The target is an ADF-H (actin-depolymerizing factor homology) domain-containing protein from the flowering plant group Pentapetalae. Its binding site centers on a partly hydrophobic helix, flanked by a strand and polar loops. The binder is a nanobody.

Target sequence: MANAVSGMAVHDECKLKFVELKAKRNYRFIIFKIEDQEVVVERLGNPDETYEEFTESLPANECRYAVYDFDFITDENCQKSKIFFIAWSPDTSKVRSKMVYASSKDRFKRELDGIQVELQATDPSEMSLDIIKGRAL

Starting nanobody: QVQLVESGGGLVQAGGSLRLSCAASGFTRPILIMYWYRQAPGKEREWVAAIDIDQEEREYADSVKGRFTISRDNAKNTVYLQMNSLKPEDTAVYYCYVDGPRAYWGQGTQVTVSA

Predicted starting complex, target first:
């Protein structure tokens, strides 16, 4: 009999695009969706897209995972970044979806080597720029 | 005001059992999903179990399947975690979690499992 593993399988593209984000810095963010019992890439964010454009890309009534490459410059003019993982679980999303995303999260994160900060958000105010900056430090 | 209050933590020998409770108050509508998370020292908080309002769906992390049982009493707005066959690696602060218009976390209850 097959051994069962909790959580949805992860499409290979998820890891490949995440490695691209990390190594080439050619995406500001990646939005992932569970579709057909598998985590897949839904959207790749341009490096010039704003944080507001990112948050507006998250559907108001559906769960998602996302990674966001938070980029900033120090007082010494050095470029720095931290890679955030965001579990988006809005209040109006379906109960089954919330449970599936909660149970799949740890398996999915194991595919993404280099996540530095994790946020759980049900509303955009829980992932405001102030919160992001506070967690990056 | 919304409150989540965990209880039932303590010190127990490996192989033993504990039952955690989390009482929810101050919510203005039914709580659709109640969750347990845990955080061991130096580690990220991890999901443990979840149960829906109808108690038809109960989900568990692989590390606790077969040992832990989640349940709820909707009349008391209380979620429980029956933890059996406890192992030292189950040592953590256990948190109750509810999401709705906001993410709500309890204060946590310490579980320590000695060899």
């Amino acid at each position: 009999m097959a051994n069962a593993v909790s959580g949805m399988a992860v499409h290979d593209e998820c890891k490949l695009k995440f490695v691209e984000l990390k190594a080439k810095r050619n995406y500001r963010f990646i939005i992932f969706k569970i579709e057909d019992q598998e985590v897949v890439v839904e959207r790749l964010g341009n490096p010039d897209e704003t944080y507001e454009e990112f948050t507006e890309s998250l559907p108001a009534n559906e769960c998602r995972y996302a990674v966001y490459d938070f980029d900033f410059i120090t007082d010494e003019n050095c470029q720095k970044s931290k890679i955030f993982f965001i579990a988006w679980s809005p209040d109006t999303s379906k109960v089954r979806s919330k449970m599936v995303y909660a149970s799949s999260k740890d398996r999915f994160k194991r595919e993404l080597d280099g996540i530095q900060v994790e946020l759980q958000a049900t509303d955009p105010s829980e992932m405001s720029l102030d919160i992001i900056k506070g967690r990056a430090l | 005001q919304v409150q989540l209050v965990e209880s039932g933590g303590g010190l127990v020998q490996a192989g033993g059992s504990l039952r955690l409770s989390c009482a929810a108050s101050g919510f203005t509508r039914p709580i659709l999903i109640m969750y347990w998370y845990r955080q061991a020292p130096g580690k990220e908080r991890e999901w443990v179990a979840a149960i829906d309002i109808d108690q038809e769906e109960r989900e568990y992390a692989d590390s606790v399947k077969g040992r832990f049982t989640i349940s709820r009493d909707n009349a008391k707005n209380t979620v429980y975690l029956q933890m059996n066959s406890l192992k030292p690696e189950d040592t953590a602060v256990y948190y109750c979690y509810v999401d709705g218009p906001r993410a709500y976390w309890g204060q946590g209850t310490q579980v320590t499992v000695s060899a």

Numbering is sequential along each chain, not by an antibody scheme. Initially, the nanobody's CDR1 loop covers target Val95, Lys98, Met99 and Ala102, CDR2 pairs with target Arg96, and CDR3 reaches target Ser89, Lys98, Gln120, Thr122 and Glu126.

All structures and effects here come from structure prediction, with no binding measured. Each trial alters the template, meaning the best design so far.

## Trial 1

Problem: What does p.Ile33Phe + p.Gly100Ile do to the starting nanobody?

Solution: Predicted binding is greatly reduced. Binder Ile33 sits against target Val95, Lys98 and Met99, where a ring may not fit. The variant has no reliable pose, however, and either substitution could be responsible.

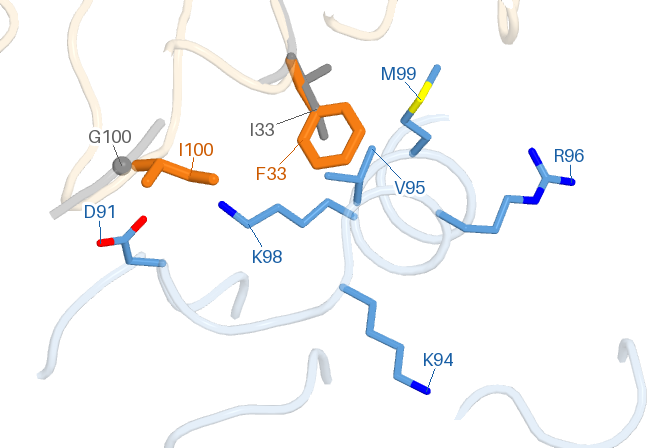
p.Ile33Phe + p.Gly100Ile overlaid on the template pose, with old side chains gray, new ones orange and target residues, including Val95, Lys98 and Met99, blue. Each close-up shows one of several predicted models, with close polar atoms joined by dashes; the text goes by what most predictions agree on, which may be fewer bonds.

## Trial 2

Problem: How does p.Glu57Leu + p.Pro101Gly fare?

Solution: Predicted affinity is much lower. Binder Leu57 still touches target Arg96 and Met99 but cannot form glutamate's salt bridge. Binder Asp99 also loses target Ser89 and Thr122, perhaps because glycine loosens CDR3.

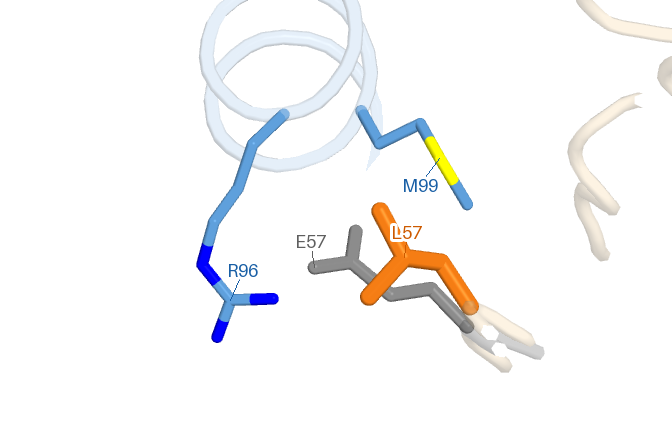
p.Glu57Leu beside target Arg96 and Met99.

## Trial 3

Problem: What follows from p.Arg58Phe + p.Gly100Met?

Solution: The pair is computed to be favorable and enters the template. Binder Met100 rests against target Lys98, which glycine did not, while Phe58 only grazes target Met99. Elsewhere, binder Tyr37 gains a hydrogen bond to target Gln120 and binder Asp52 meets target Val95. These gains may outweigh binder Asp99 losing target Thr122.

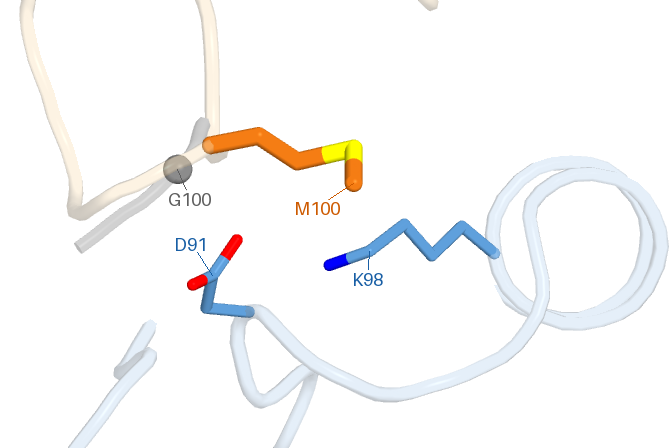
p.Gly100Met beside target Asp91 and Lys98.

## Trial 4

Problem: What is the effect of p.Leu32Asn + p.Phe58Thr + p.Asp99Glu + p.Ala103Leu?

Solution: Predicted affinity is higher, and all four substitutions carry forward. The longer binder Glu99 keeps the hydrogen bond to target Ser89 and salt bridge to Lys98 while reaching Thr122. Binder Leu103 adds packing against target Glu126, keeping the backbone hydrogen bond there but losing the one to Thr122.

Binder Tyr97 gains a hydrogen bond to target Gln120, and binder Met100 leaves target Lys98. Contacts at binder positions 32 and 58 are unchanged, so CDR3 is a plausible, unproven source of the gain.

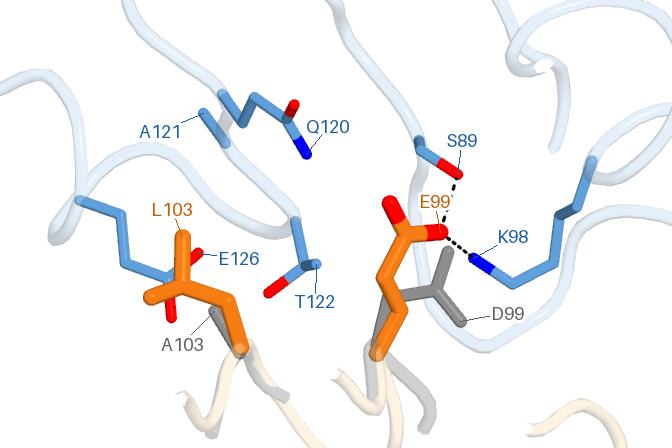
p.Asp99Glu + p.Ala103Leu among target Ser89, Lys98, Thr122 and Glu126.

## Trial 5

Problem: How does the template respond to p.Pro101Val + p.Arg102Phe?

Solution: The variant is predicted to bind far more weakly and cannot be placed reliably. Both original residues only skim the target around Thr122, so contacts explain little. Proline's rigid ring may instead shape the loop.

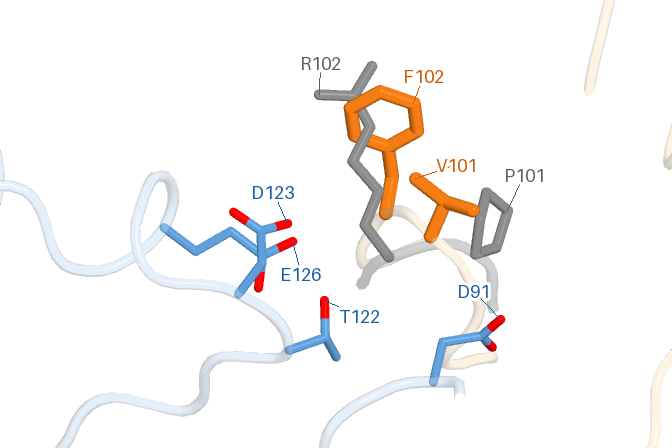
p.Pro101Val + p.Arg102Phe near target Asp91, Thr122, Asp123 and Glu126.

## Trial 6

Problem: What happens with p.Ile33Val + p.Leu103Val?

Solution: The pair is expected to hurt considerably. The shorter binder Val33 keeps target Val95 and Met99 but loses Lys98. Binder Val103 retains its contacts with target Glu126, and binder Arg102 even gains a salt bridge there, so the contacts do not explain so large a drop.

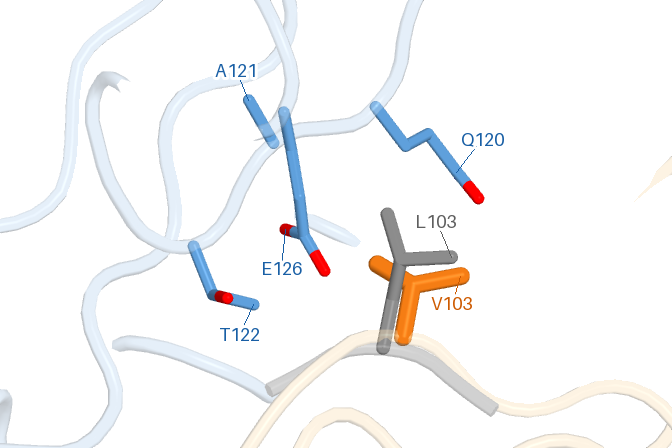
p.Leu103Val beside target Gln120, Ala121, Thr122 and Glu126.

## Trial 7

Problem: What comes of p.Ile51Asn + p.Asp52Trp + p.Glu99Asp + p.Arg102Gly?

Solution: Predicted binding is sharply reduced, with no dependable pose. Tryptophan may crowd target Val95, where binder Asp52 sat, and aspartate shortens the side chain that reached target Thr122. No single cause is isolated.

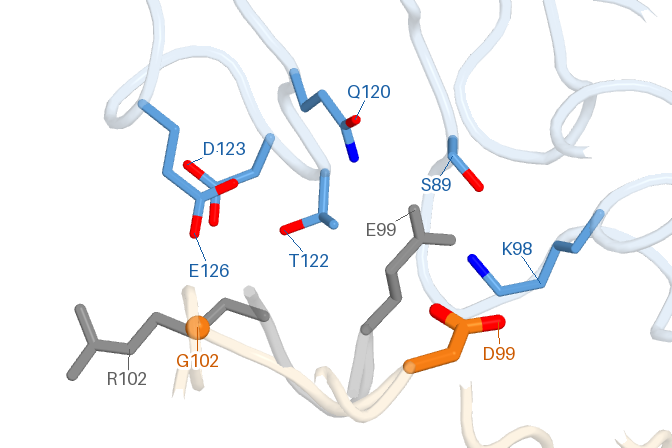
p.Glu99Asp + p.Arg102Gly overlaid on the template pose, near target Ser89, Lys98 and Thr122.

## Trial 8

Problem: How does p.Ile33Val + p.Asp52Glu compare with the template?

Solution: Predicted binding is essentially unchanged, and the template stays. Binder Val33 again loses target Lys98, while binder Glu52 reaches target Met99 as well as Val95. Either that contact compensates, or Val33 costs little and trial 6 suffered mainly from Val103.

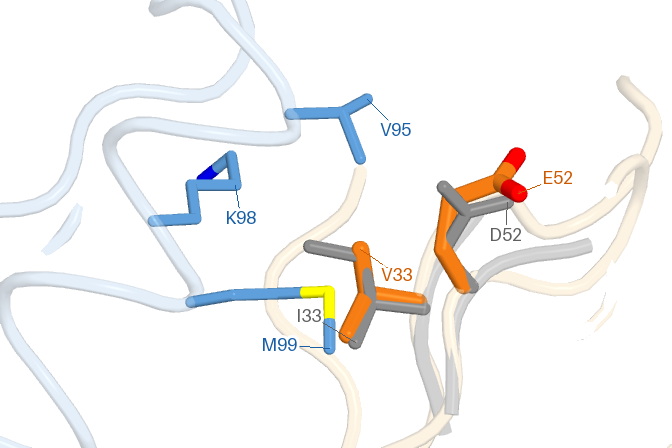
p.Ile33Val + p.Asp52Glu beside target Val95, Lys98 and Met99.

## Trial 9

Problem: What does p.Pro101Leu + p.Leu103Ile do?

Solution: It is computed to be strongly unfavorable, leaving the pose uncertain. In the template, Pro101 lightly brushes the target and Leu103 lies against target Glu126. Losing proline's backbone restraint could matter, but this trial cannot separate the substitutions.

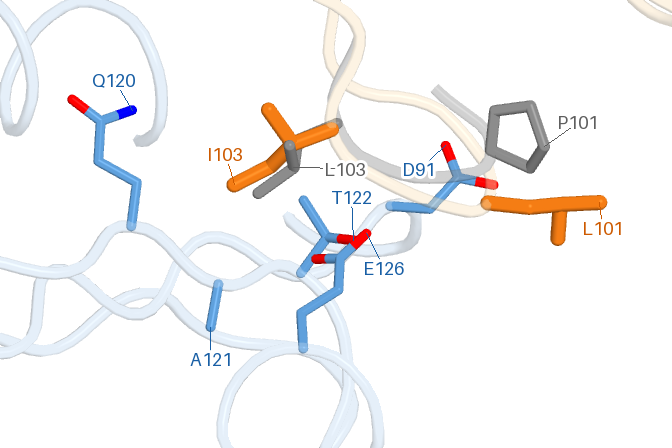
p.Pro101Leu + p.Leu103Ile overlaid on the template pose, near target Asp91, Thr122 and Glu126.

## Trial 10

Problem: How does p.Thr58Ile + p.Glu99Arg turn out?

Solution: Predicted affinity is far lower, and no clear pose emerges. Binder Thr58 hardly meets the target, whereas Glu99 pairs with target Lys98. Arginine would plausibly turn that attraction into repulsion.

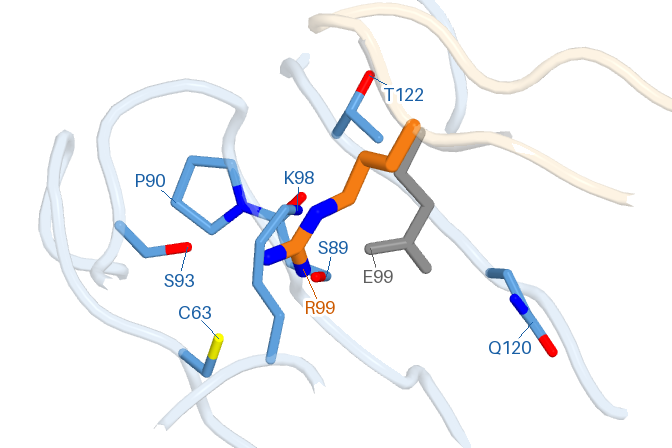
p.Glu99Arg overlaid on the template pose, near target Ser89, Lys98 and Thr122.

## Trial 11

Problem: What results from p.Pro101Gly + p.Arg102Glu?

Solution: This variant is predicted to bind much more weakly. Binder Gly101 gains a backbone hydrogen bond to target Thr122. However, binder Glu99 trades its salt bridge with target Lys98 for a hydrogen bond to target Gln120, which loses its bonds to binder Tyr37 and Tyr97. Peripheral residues apparently help organize this polar network.

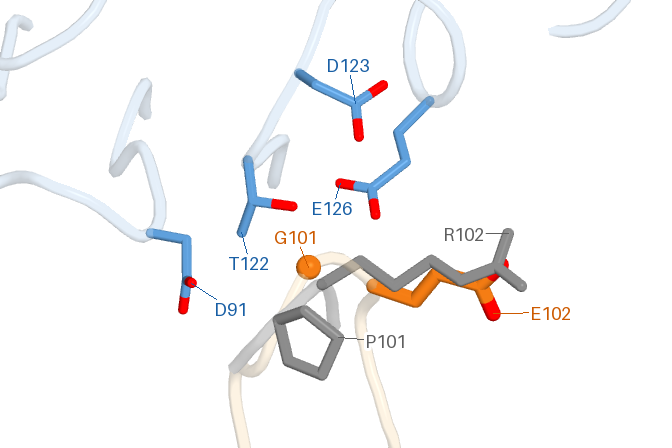
p.Pro101Gly + p.Arg102Glu near target Asp91, Thr122 and Glu126.

## Trial 12

Problem: What is expected of p.Ile33Asn + p.Glu99Pro?

Solution: It is expected to hurt badly, and its placement is unreliable. Polar asparagine seems ill suited to target Val95 and Met99, which binder Ile33 covered. Proline cannot reproduce glutamate's bonds to target Ser89 and Lys98.

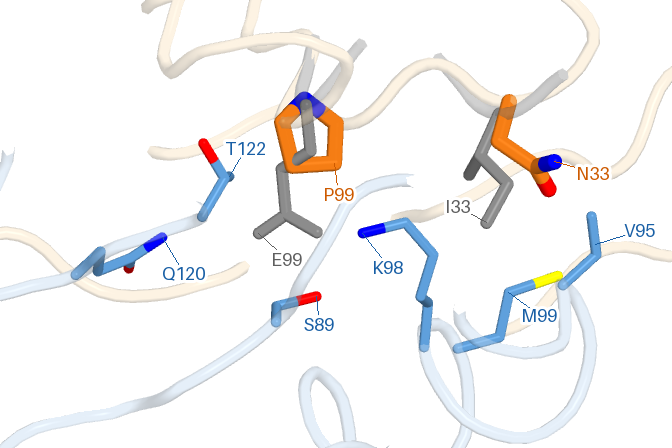
p.Ile33Asn + p.Glu99Pro overlaid on the template pose, near target Ser89, Val95, Lys98 and Met99.

## Trial 13

Problem: How does p.Asn32Tyr + p.Leu103Phe perform?

Solution: Predicted binding is greatly reduced, without a trustworthy pose. Binder Asn32 and Leu103 rest on target Val95 and Glu126, respectively, and either spot may lack room for an aromatic ring.

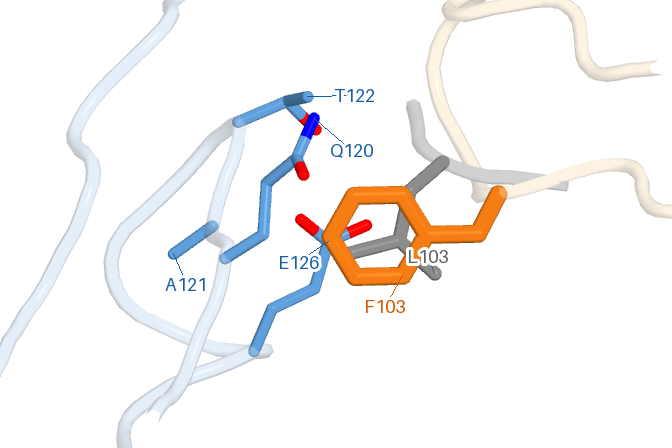
p.Leu103Phe near target Gln120, Ala121, Thr122 and Glu126.

## Trial 14

Problem: What follows from p.Tyr35Met + p.Asp52Ile + p.Pro101Thr + p.Leu103Ala?

Solution: The set is computed to be highly unfavorable. Binder Met35 and Ile52 touch more of the target helix, both adding Met99, but the pose shifts. Binder Ala103 has no stable contact, and hydrogen bonds to target Gln120 and Ser89 disappear. Extra hydrophobic contact seems unable to replace them.

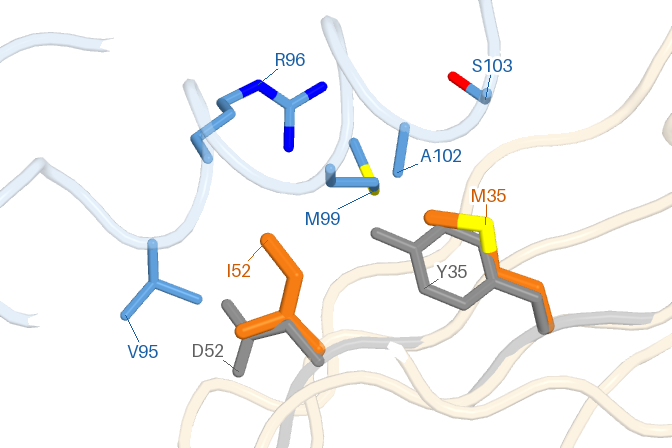
p.Tyr35Met + p.Asp52Ile near target Val95, Met99 and Ala102, with the old binder overlaid on the new pose.

## Trial 15

Problem: What happens with p.Met100Gln + p.Leu103Ile?

Solution: The variant is predicted to bind more tightly and becomes the template. Binder Gln100, like methionine, only grazes target Asp91. Binder Ile103 keeps leucine's contacts with target Glu126 and adds Gln120, Ala121 and Thr122. Isoleucine's shape probably suits this strand, although Gln100 may contribute. This also points to Leu101 as the likelier liability in trial 9.

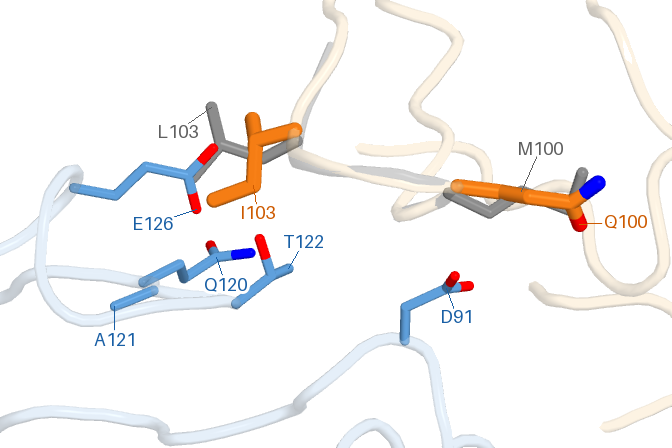
p.Met100Gln + p.Leu103Ile beside target Asp91, Gln120, Ala121, Thr122 and Glu126.

## Trial 16

Problem: What is the effect of p.Asp52Leu + p.Glu56Asp?

Solution: Predicted affinity is much lower, with the pose unresolved. Binder Asp52 lies against target Val95, while Glu56 has no lasting target contact. Position 52 may prefer an acid, since glutamate was tolerated, but the contacts do not show why.

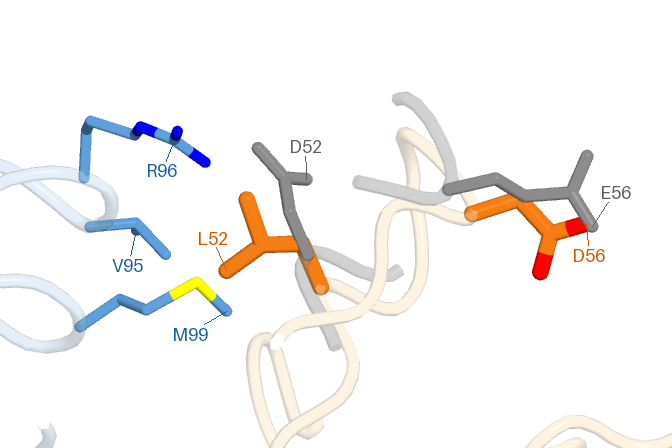
p.Asp52Leu + p.Glu56Asp near target Val95, Arg96 and Met99.

## Trial 17

Problem: How does p.Ala50Ile + p.Thr58Ile + p.Arg102Tyr + p.Ile103Val fare?

Solution: The combination is expected to hurt severely and yields no credible pose. Binder Ala50 already touches target Met99, so isoleucine may crowd it. Valine may also cover less of the target strand than binder Ile103. The four effects cannot be separated.

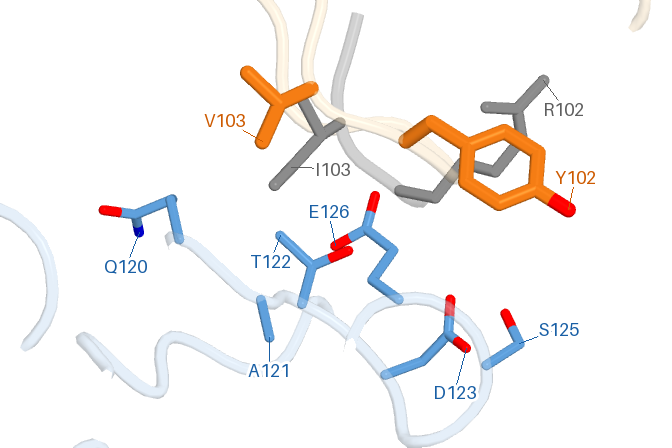
p.Arg102Tyr + p.Ile103Val near target Gln120, Ala121, Thr122 and Glu126.

## Trial 18

Problem: What does p.Glu99Gln + p.Arg102Leu do?

Solution: Predicted binding is reduced. Neutral binder Gln99 keeps target Ser89 and Thr122 but loses the Lys98 salt bridge. Binder Leu102 settles against target Glu126, while binder Ile103 loses target Ala121. The missing salt bridge is a likely contributor.

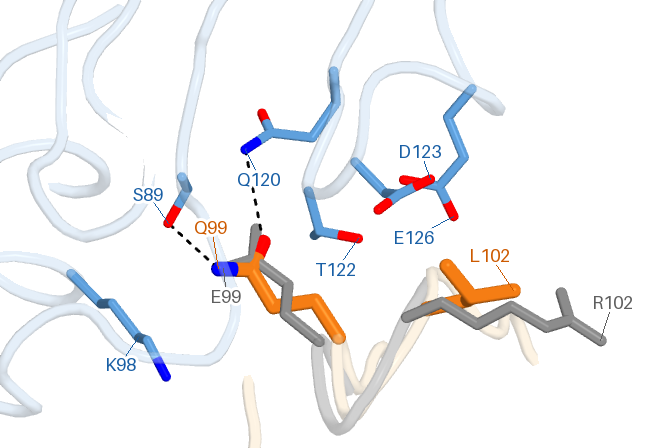
p.Glu99Gln + p.Arg102Leu among target Ser89, Lys98, Thr122 and Glu126.

## What the target wants

The best design comes from trial 15 and is predicted to bind far more tightly than the start. It carries p.Leu32Asn + p.Arg58Thr + p.Asp99Glu + p.Gly100Gln + p.Ala103Ile.

Final nanobody: QVQLVESGGGLVQAGGSLRLSCAASGFTRPINIMYWYRQAPGKEREWVAAIDIDQEETEYADSVKGRFTISRDNAKNTVYLQMNSLKPEDTAVYYCYVEQPRIYWGQGTQVTVSA

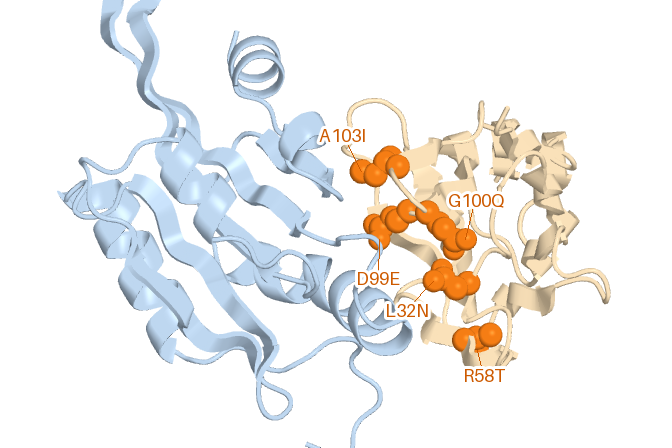
The final complex, with the target pale blue, the binder pale orange and side chains that differ from the start as orange spheres.

In CDR3, the predictions favor glutamate at binder position 99, linking target Ser89, Lys98 and Thr122, and isoleucine at 103, against target Gln120 to Thr122 and Glu126. They also favor keeping binder Tyr97, hydrogen-bonded to target Gln120, along with binder Pro101 and Arg102, which may shape the loop.

On the target helix, the favored design covers Val95, Met99 and Ala102 with the aliphatic and aromatic side chains of binder Ile33, Tyr35, Trp47 and Ala50, edged by the small polar Asn32 and Asp52. Binder Arg29 and Glu59 form salt bridges with target Asp91 and Arg96, respectively, and binder Asp62 hydrogen-bonds to target Ser6.

Because substitutions always came in groups, lessons about single positions remain inferences. With that caution, the predictions favor binders that avoid removing or reversing the charge at 99, replacing Pro101 or Arg102, placing aromatic rings at 33 or 103, or putting large hydrophobic side chains at 52.